# A minibinder for an acyl-CoA thioester hydrolase

The target is an acyl-CoA thioester hydrolase from the Bacteroidota/Chlorobiota group.

Target sequence: MAYTYSHAHRVRYRECDPMGVVYHTHYLDYFEVARTEALRHAGVRYRDLEANGIIMPVVHVEVDYHGPAHYDDPLVVNAHFTQMPTVRVPIDYTVYREGDDDALVTGHTTLCFTDAEARRPTSPPEAVHEAFAPLLEE

Starting binder sequence: GRPYSIARVRNAEFTRVTAVDEDGSVRASVTRSAQGLRRLELDIAPDADMTLADFKALFDRTLRTLN

This is the structural model for those sequences.
């Protein structure tokens, strides 16, 4: 009963501090790419939501740093959806170096469907439910 | 930018710094142990006008308070 999307990313030099370690704010970028692609794969595009007056701001973030990633590491960034999206969309993340058994970083974001004009939380479009239903049925 | 109130909690296991903006719509927390950065937490009101770049800047500022 979960939808998981895996995004492959090879760490670039510009993502690293002088010691060659991925600078911690870049994991927020990795999460954003992973969730954006996960939503697209499910059939939900931010651009389409925005054309209909709906935005999805992040309202909560947690990141736990368990170990470093280094320049040129091949990473797998997973976005995990365990619940049907409602007004709020909780997403969990795991970051692995390919071949490792333990996650380097784990995280969570909660996004909130928001009416762009009113700037207030709103129910997701029905198309979002339709997109996620087949992914979460099993 | 926006001014933040800073609070620090320190014990034998970790130091945590929390920043909260004046109207309480944004709260950031960074936790560090002897082994390095451990955890980031952010809470943001849905109507707060923050981009990803704003999040990263807040995180960096909060982290620098830890040295």
């Amino acid at each position: 009963m979960a939808y998981t999307y895996s995004h492959a990313h090879r760490v670039r030099y510009r993502e690293c501090d002088p010691m060659g370690v991925v600078y911690h704010t870049h994991y927020l970028d990795y999460f954003e790419v992973a969730r954006t692609e996960a939503l697209r794969h499910a059939g939900v595009r931010y651009r389409d939501l925005e054309a209909n007056g709906i935005i999805m701001p992040v309202v909560h973030v947690e990141v736990d740093y368990h170990g470093p990633a280094h320049y040129d590491d091949p990473l797998v960034v997973n976005a995990h959806f365990t619940q049907m999206p409602t007004v709020r969309v909780p997403i969990d993340y795991t970051v692995y170096r390919e071949g490792d058994d333990d996650a380097l970083v784990t995280g969570h974001t909660t996004l909130c469907f928001t009416d762009a004009e009113a700037r207030r939380p709103t129910s997701p479009p029905e198309a979002v439910h339709e997109a996620f239903a087949p992914l979460l049925e099993e | 930018g926006r001014p933040y109130s800073i609070a620090r909690v320190r014990n034998a296991e970790f130091t945590r710094v929390t920043a909260v903006d004046e109207d309480g719509s944004v709260r950031a927390s960074v936790t560090r142990s002897a082994q390095g950065l451990r955890r980031l937490e952010l809470d943001i009101a849905p109507d707060a006008d923050m981009t990803l770049a704003d999040f990263k800047a807040l995180f960096d500022r909060t982290l620098r308070t830890l040295n």

Every structure here is a prediction, and every effect comes from comparing computed interfaces, not from a measurement.

## The fourth strand and the helix

What happens with L42->M in the binder's fourth strand and D49->G in the loop after it?

The design comes out ahead in the prediction. M42 keeps leucine's backbone hydrogen bonds to target H60 and V61, though not its packing against V61. G49 gives up a faint contact with target R119, and binder D47 settles against that arginine. Glycine may let the loop adjust, but neither mutation can be credited alone. Both enter the parent sequence, the best design so far and the basis for comparison.

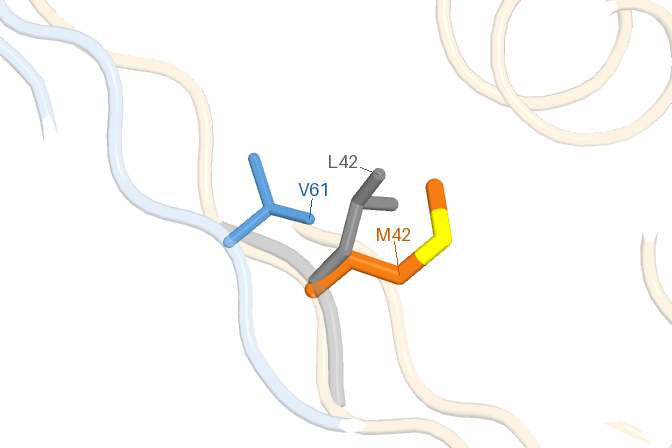
L42->M beside target V61, with the old side chain in gray, the new one in orange and the target in blue. The close-ups each come from a single predicted structure, whose polar contacts are dashed; the text follows the consensus of the predictions, so the two can differ.

How do V9->E in the first strand, I44->P in the fourth and F55->M in the helix fare together?

They finish about level in the prediction, so the parent sequence stays. Position 9 has no stable contact either way, and M55 rests on target V58 as phenylalanine does. Proline, which has no amide hydrogen, loses the backbone hydrogen bond with target V59 but still packs there. Contacts with target H60, R119 and P121 also go, perhaps offset by binder F59 reaching target V61.

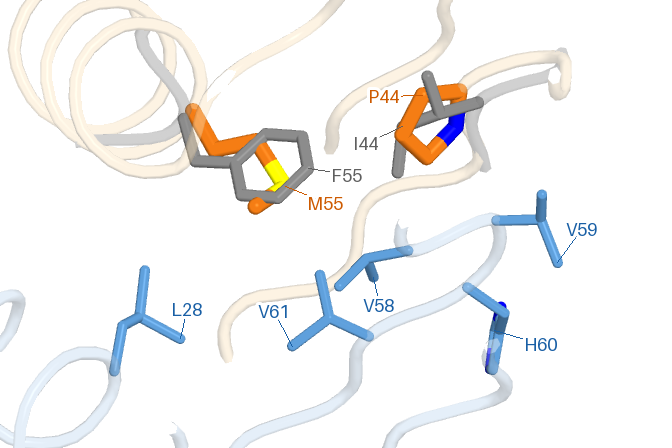
I44->P and F55->M with target L28, V58, V59, H60 and V61.

What does the helix mutation K56->H do?

Predicted binding is essentially unchanged, and K56 stays. Histidine still lies against target T25 and replaces the salt bridge to target D29 with a hydrogen bond, while binder L52 slips off target L28 and D29. A polar partner for the aspartate may be enough.

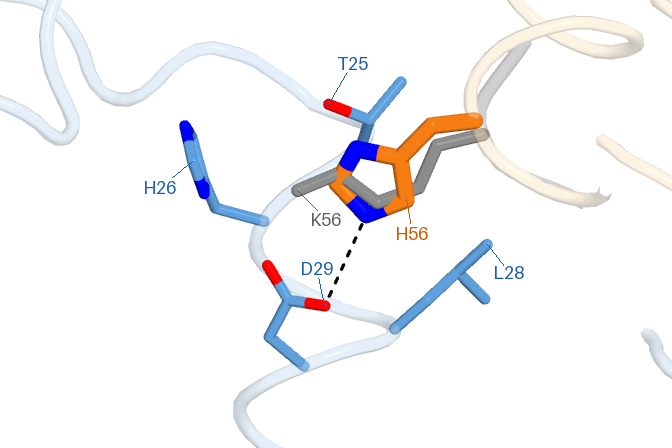
K56->H with target T25, H26, L28 and D29.

## The ends of the fourth strand

What is the effect of L37->Q, early in the strand?

It gives a better predicted binder and joins the parent sequence. L37 packs against target H24 and Y65, whereas glutamine only grazes target D64, Y65 and H66. The gains appear elsewhere: binder R38 meets target H24, binder K56 hydrogen-bonds to target H26, and binder L63 reaches target Y23. The benefit may therefore come from how the rest of the binder settles.

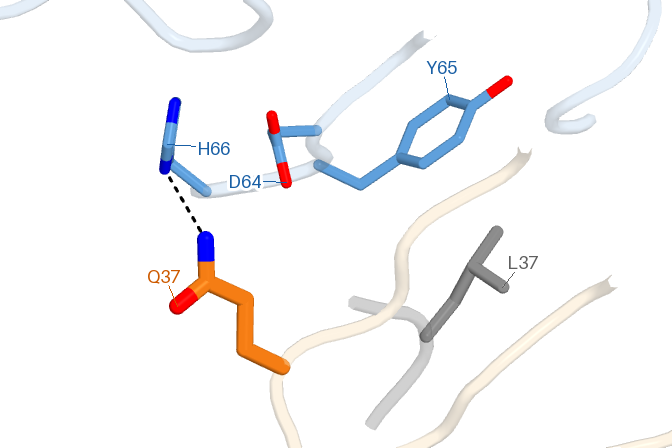
L37->Q near target D64, Y65 and H66, with the old binder laid onto the new pose.

What follows from R38->H and I44->T, toward opposite ends of the strand?

The prediction is roughly a tie, and neither is kept. H38 retains the backbone bond with target Y65 and the contact with target H24, and adds packing on Y65. The smaller T44 keeps its backbone bond with target V59 but loses the packing, and binder K56 lets go of target H26. Gains and losses plausibly cancel.

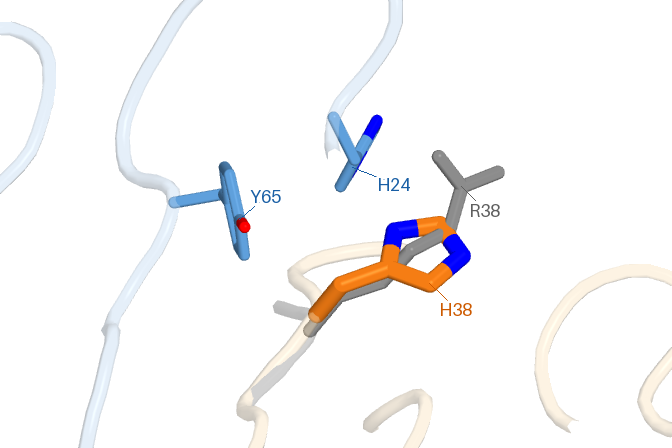
R38->H beside target H24 and Y65.

How does the binder respond to Q37->H and R39->F in the strand, with P46->W in the following loop?

It falls far behind in the prediction, and the mutations are dropped. No reliable pose emerges, so the new contacts are unknown. In the parent sequence, R39 forms salt bridges with target E62 and D64, and P46 fits against target V59 and P121. Phenylalanine cannot pair with those acids and tryptophan may be too bulky, but neither explanation is isolated.

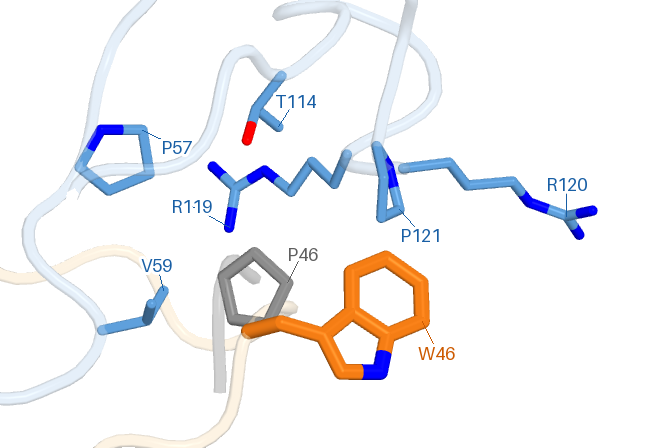
P46->W with target P57, V59, T114, R119, R120 and P121.

## The helix face

What do F59->R and L63->Y, one helical turn apart, do?

They make a much poorer predicted binder and are not kept. Binder F59 nestles among target H24, T25, L28 and Y65, of which arginine retains only T25. Y63 keeps leucine's contact with target H24 but loses Y23, and binder L52 and K56 shed contacts too. A charge probably suits this largely aromatic and nonpolar patch badly, although the tyrosine may share the blame.

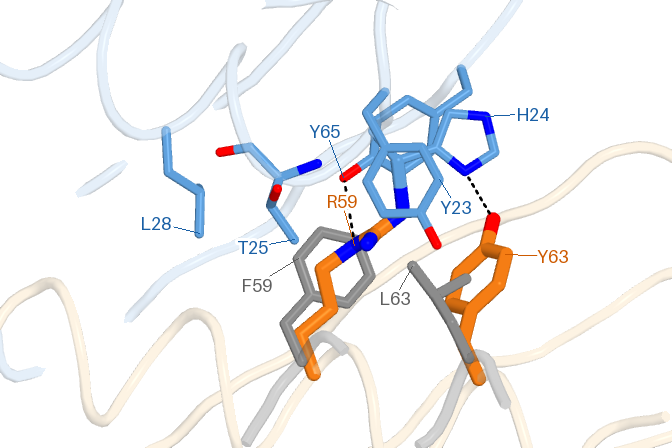
F59->R and L63->Y with target Y23, H24, T25, L28 and Y65.

What about F55->Y and D60->E on the same helix?

Little difference is predicted, and the parent sequence stands. Y55 keeps the contact with target V58 and adds L28. The longer E60 lies against target Y23 and T25 but lacks aspartate's hydrogen bond to Y23. Nearby, binder K56 trades target H26 for L28, and binder L63 leaves target Y23. The added packing may balance these losses.

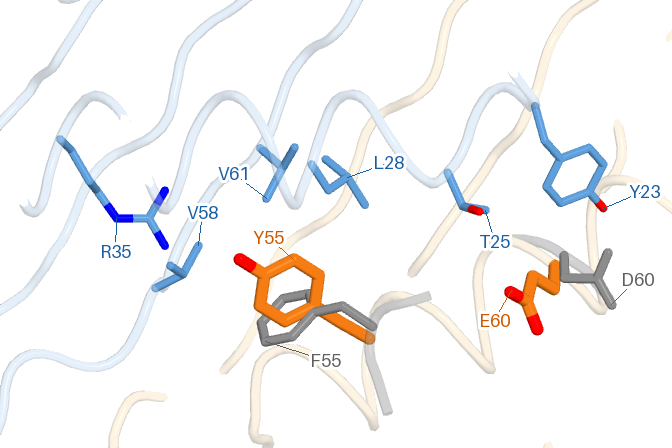
F55->Y and D60->E with target Y23, T25, L28, R35, V58 and V61.

## Around target Y23, H24 and Y65

Does a positive charge from Q37->R matter?

It is expected neither to help nor to hurt, and Q37 stays. Arginine merely brushes target Y65 and H66, much as glutamine does, and finds no salt bridge.

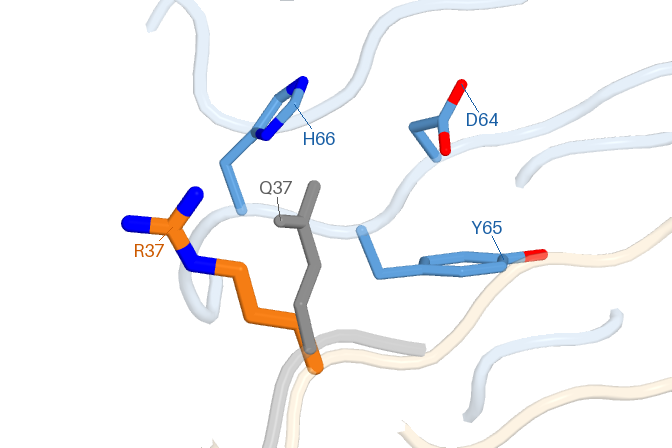
Q37->R near target D64, Y65 and H66.

What comes of combining Q37->L and R38->L in the strand with F55->Q in the helix?

The combination is expected to help, and it becomes the parent sequence. L38 preserves arginine's backbone bond with target Y65 and its packing on target H24, and also packs against Y65. The restored L37 only skims that tyrosine. Q55 loosens the contact with target V58, while target L28 gains binder K56 and loses binder F59. Leucine against two rings is a plausible source of the gain, but it is not tested alone, and H38 makes similar contacts in a design that only ties.

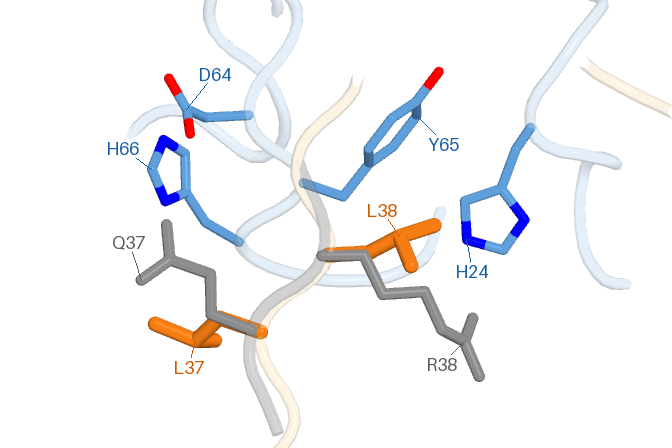
R38->L and Q37->L with target H24, D64, Y65 and H66.

What happens when D60->A shortens a helix side chain?

The design holds even in the prediction, and D60 is retained. Alanine loses both the hydrogen bond and the packing with target Y23, and binder L63 leaves that ring too. These contacts apparently contribute little.

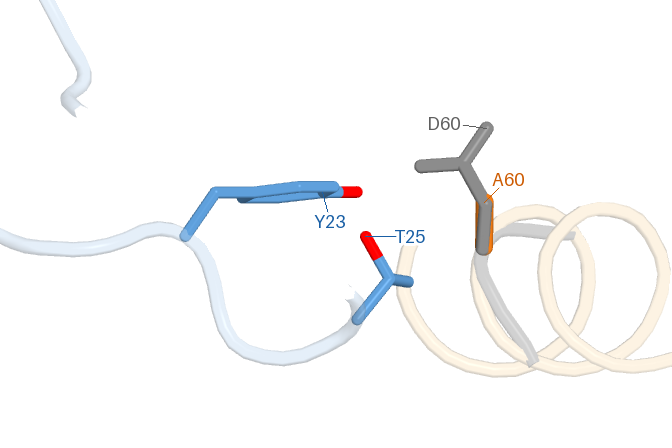
D60->A beside target Y23 and T25.

## Where strand and helix meet the target together

How do L40->M and M42->R in the strand fare with F59->A in the helix?

They are expected to hurt greatly, and none is carried forward. M40 and R42 keep their backbone bonds with target V63 and V61, but packing on target L28, V63 and V61 disappears, as does the bond to target H60. Alanine hardly reaches the patch that binder F59 covers, and binder L37 takes over from L38 on target H24 and Y65. The blame cannot be divided, but backbone pairing seems insufficient without nonpolar packing around it.

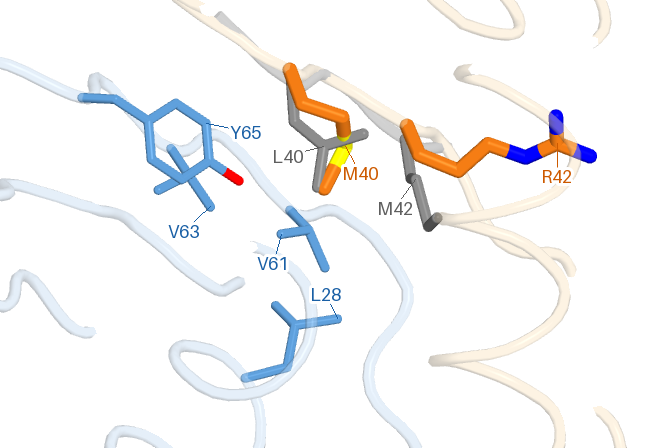
L40->M and M42->R with target L28, V61, V63 and Y65.

What is the result of L38->V and L40->Q, neighbours on one face of the strand?

This is a poorer predicted binder, so both leucines stay. The backbone bonds survive, but the shorter V38 no longer packs on target H24 and Y65. Q40 hydrogen-bonds to those two residues while abandoning leucine's packing on target L28 and V63, and binder F59 shifts off target H24 and T25. The new polar bonds apparently do not repay the lost packing.

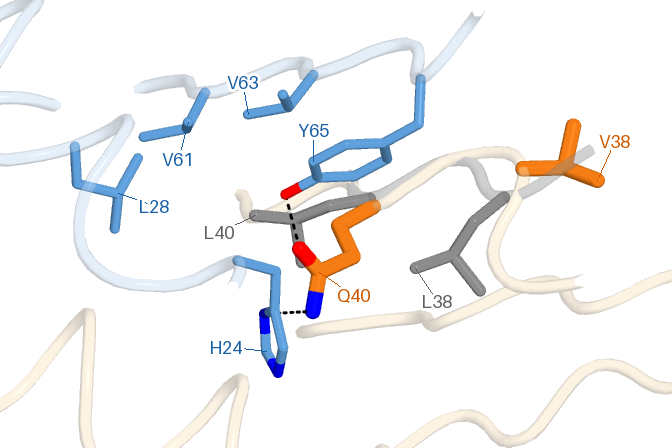
L40->Q and L38->V with target H24, L28, V61, V63 and Y65.

## The strand's far end and the adjoining loop

What do D43->V in the strand and D47->E in the loop change?

Predicted binding stays about the same, as does the parent sequence. Valine cannot make aspartate's hydrogen bond to target H60, and binder M42 loses its own bond there. E47 only grazes target R119, where D47 packs and makes a backbone hydrogen bond. These polar contacts look dispensable, perhaps because water can replace them.

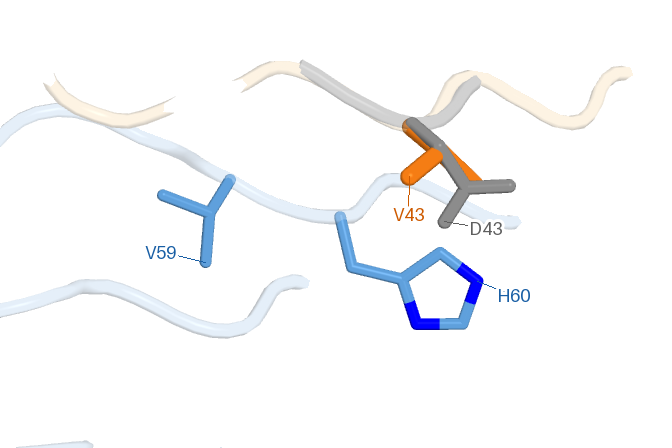
D43->V beside target V59 and H60.

How does I44->R compare with the parent sequence?

It comes out behind in the prediction and is set aside. The local contacts do not explain this, since arginine keeps the backbone bond and packing with target V59 and adds V58. Farther off, however, binder F59 loses target H24, T25 and Y65 and moves onto L28. The long, charged side chain may disturb how the helix sits.

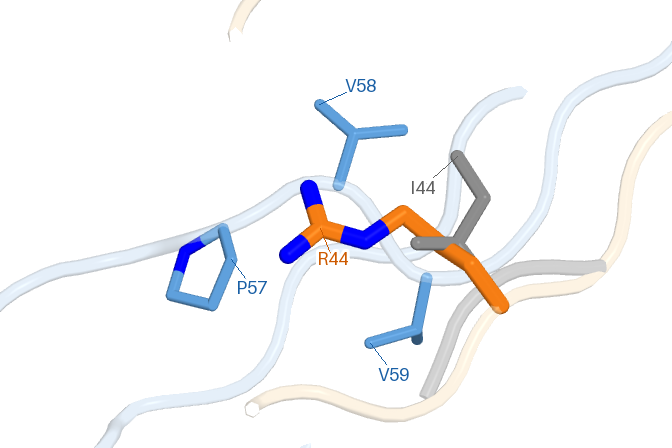
I44->R with target P57, V58 and V59.

What happens with E41->V in the strand and P46->V in the loop?

The design draws level in the prediction and is not adopted. V41 removes a negative charge close to target E62, and V46 adds target C112 and T114 to proline's contacts with V59 and P121. Both look favourable, and only binder R39's packing on target E62 is lost, so the contacts do not readily account for the tie.

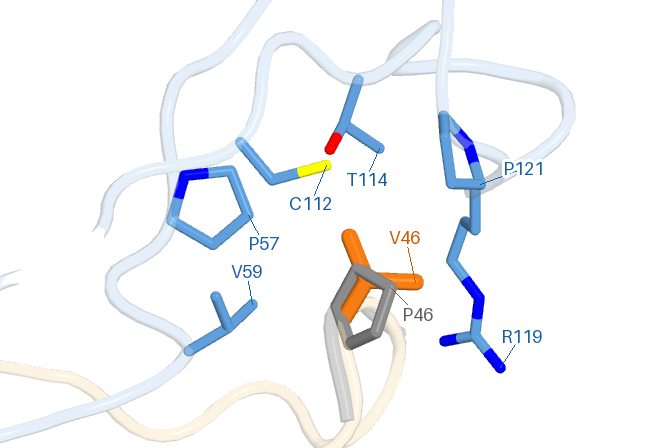
P46->V with target P57, V59, C112, T114, R119 and P121.

## The periphery and the target's acidic residues

What is the effect of S5->R in the first strand, L37->K in the fourth and M50->V in the loop?

Together they are predicted to be neutral, and the parent sequence is unchanged. Positions 5 and 50 make no lasting contact before or after. K37 lightly touches target Y65 and H66, remaining as peripheral as the leucine it replaces.

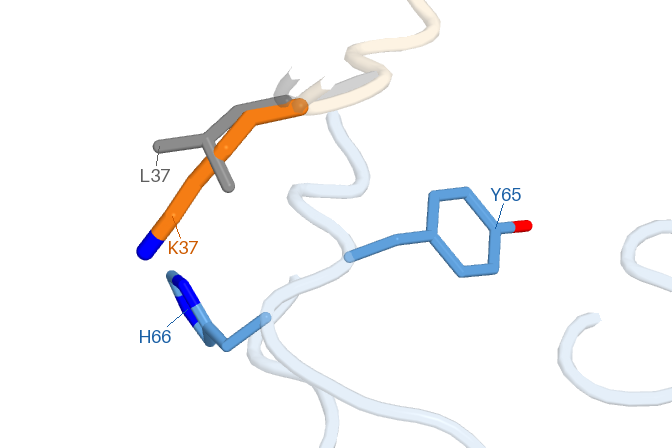
L37->K near target Y65 and H66.

How do E41->M and M42->F in the strand fare with K56->Y in the helix?

They are expected to hurt and are not kept. M41 removes the like-charge pairing and packs against target H60 and E62, while F42 reproduces methionine's contacts. Y56 keeps lysine's packing but exchanges the salt bridge with target D29 for a hydrogen bond to its backbone. Binder R39 and L52 lose packing on target E62 and D29, respectively. H56 forgoes the salt bridge at no predicted cost, so aromatic bulk at 42 or 56 may matter more than charge, though no mutation is isolated.

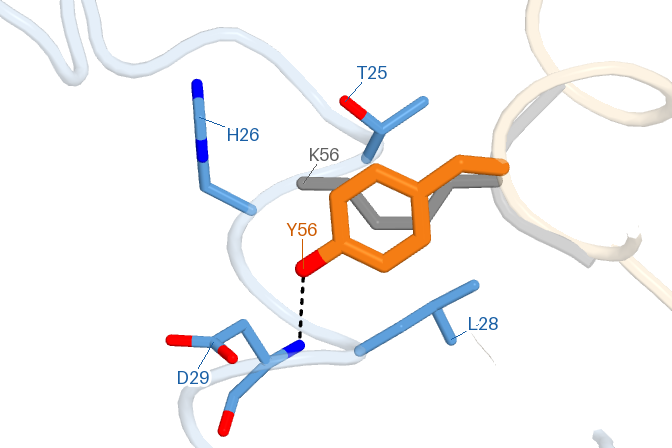
K56->Y with target T25, H26, L28 and D29.

## The whole interface

The best design carries R38->L, M42 from L42->M, D49->G and F55->Q, with position 37 back at leucine. It comes out far ahead of the start in the prediction, and its interface is modelled with confidence.

Final binder sequence: GRPYSIARVRNAEFTRVTAVDEDGSVRASVTRSAQGLLRLEMDIAPDAGMTLADQKALFDRTLRTLN

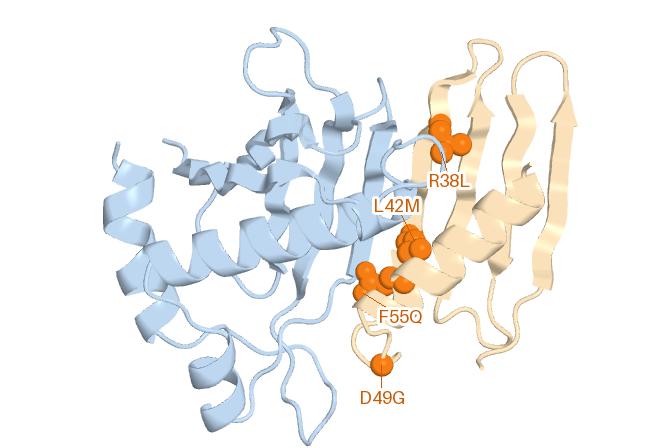
The final complex, with the target in pale blue, the binder in pale orange and the side chains that differ from the start as orange spheres.

The predictions favor a binder strand whose positions 38, 40, 42 and 44 pair backbone to backbone with target Y65, V63, V61 and V59. Medium-sized nonpolar side chains suit this row: leucine at 38 and 40, methionine at 42 and isoleucine at 44. On the strand's other face, R39 complements target E62 and D64, and a compact proline or valine at 46 fits against target V59 and P121.

On the helix, they favor F59 against target H24, T25 and Y65, supported by L52 and by a lysine or histidine at 56 that can bond to target D29. Binder positions 37, 43, 47, 55 and 60 appear more tolerant.

The predicted risks are arginine at 42, 44 or 59, removal of the ring at 59, replacement of L40, and large aromatics at 39, 42, 46 or 56. Apart from I44->R, these warnings come from combined mutations, so each remains an inference.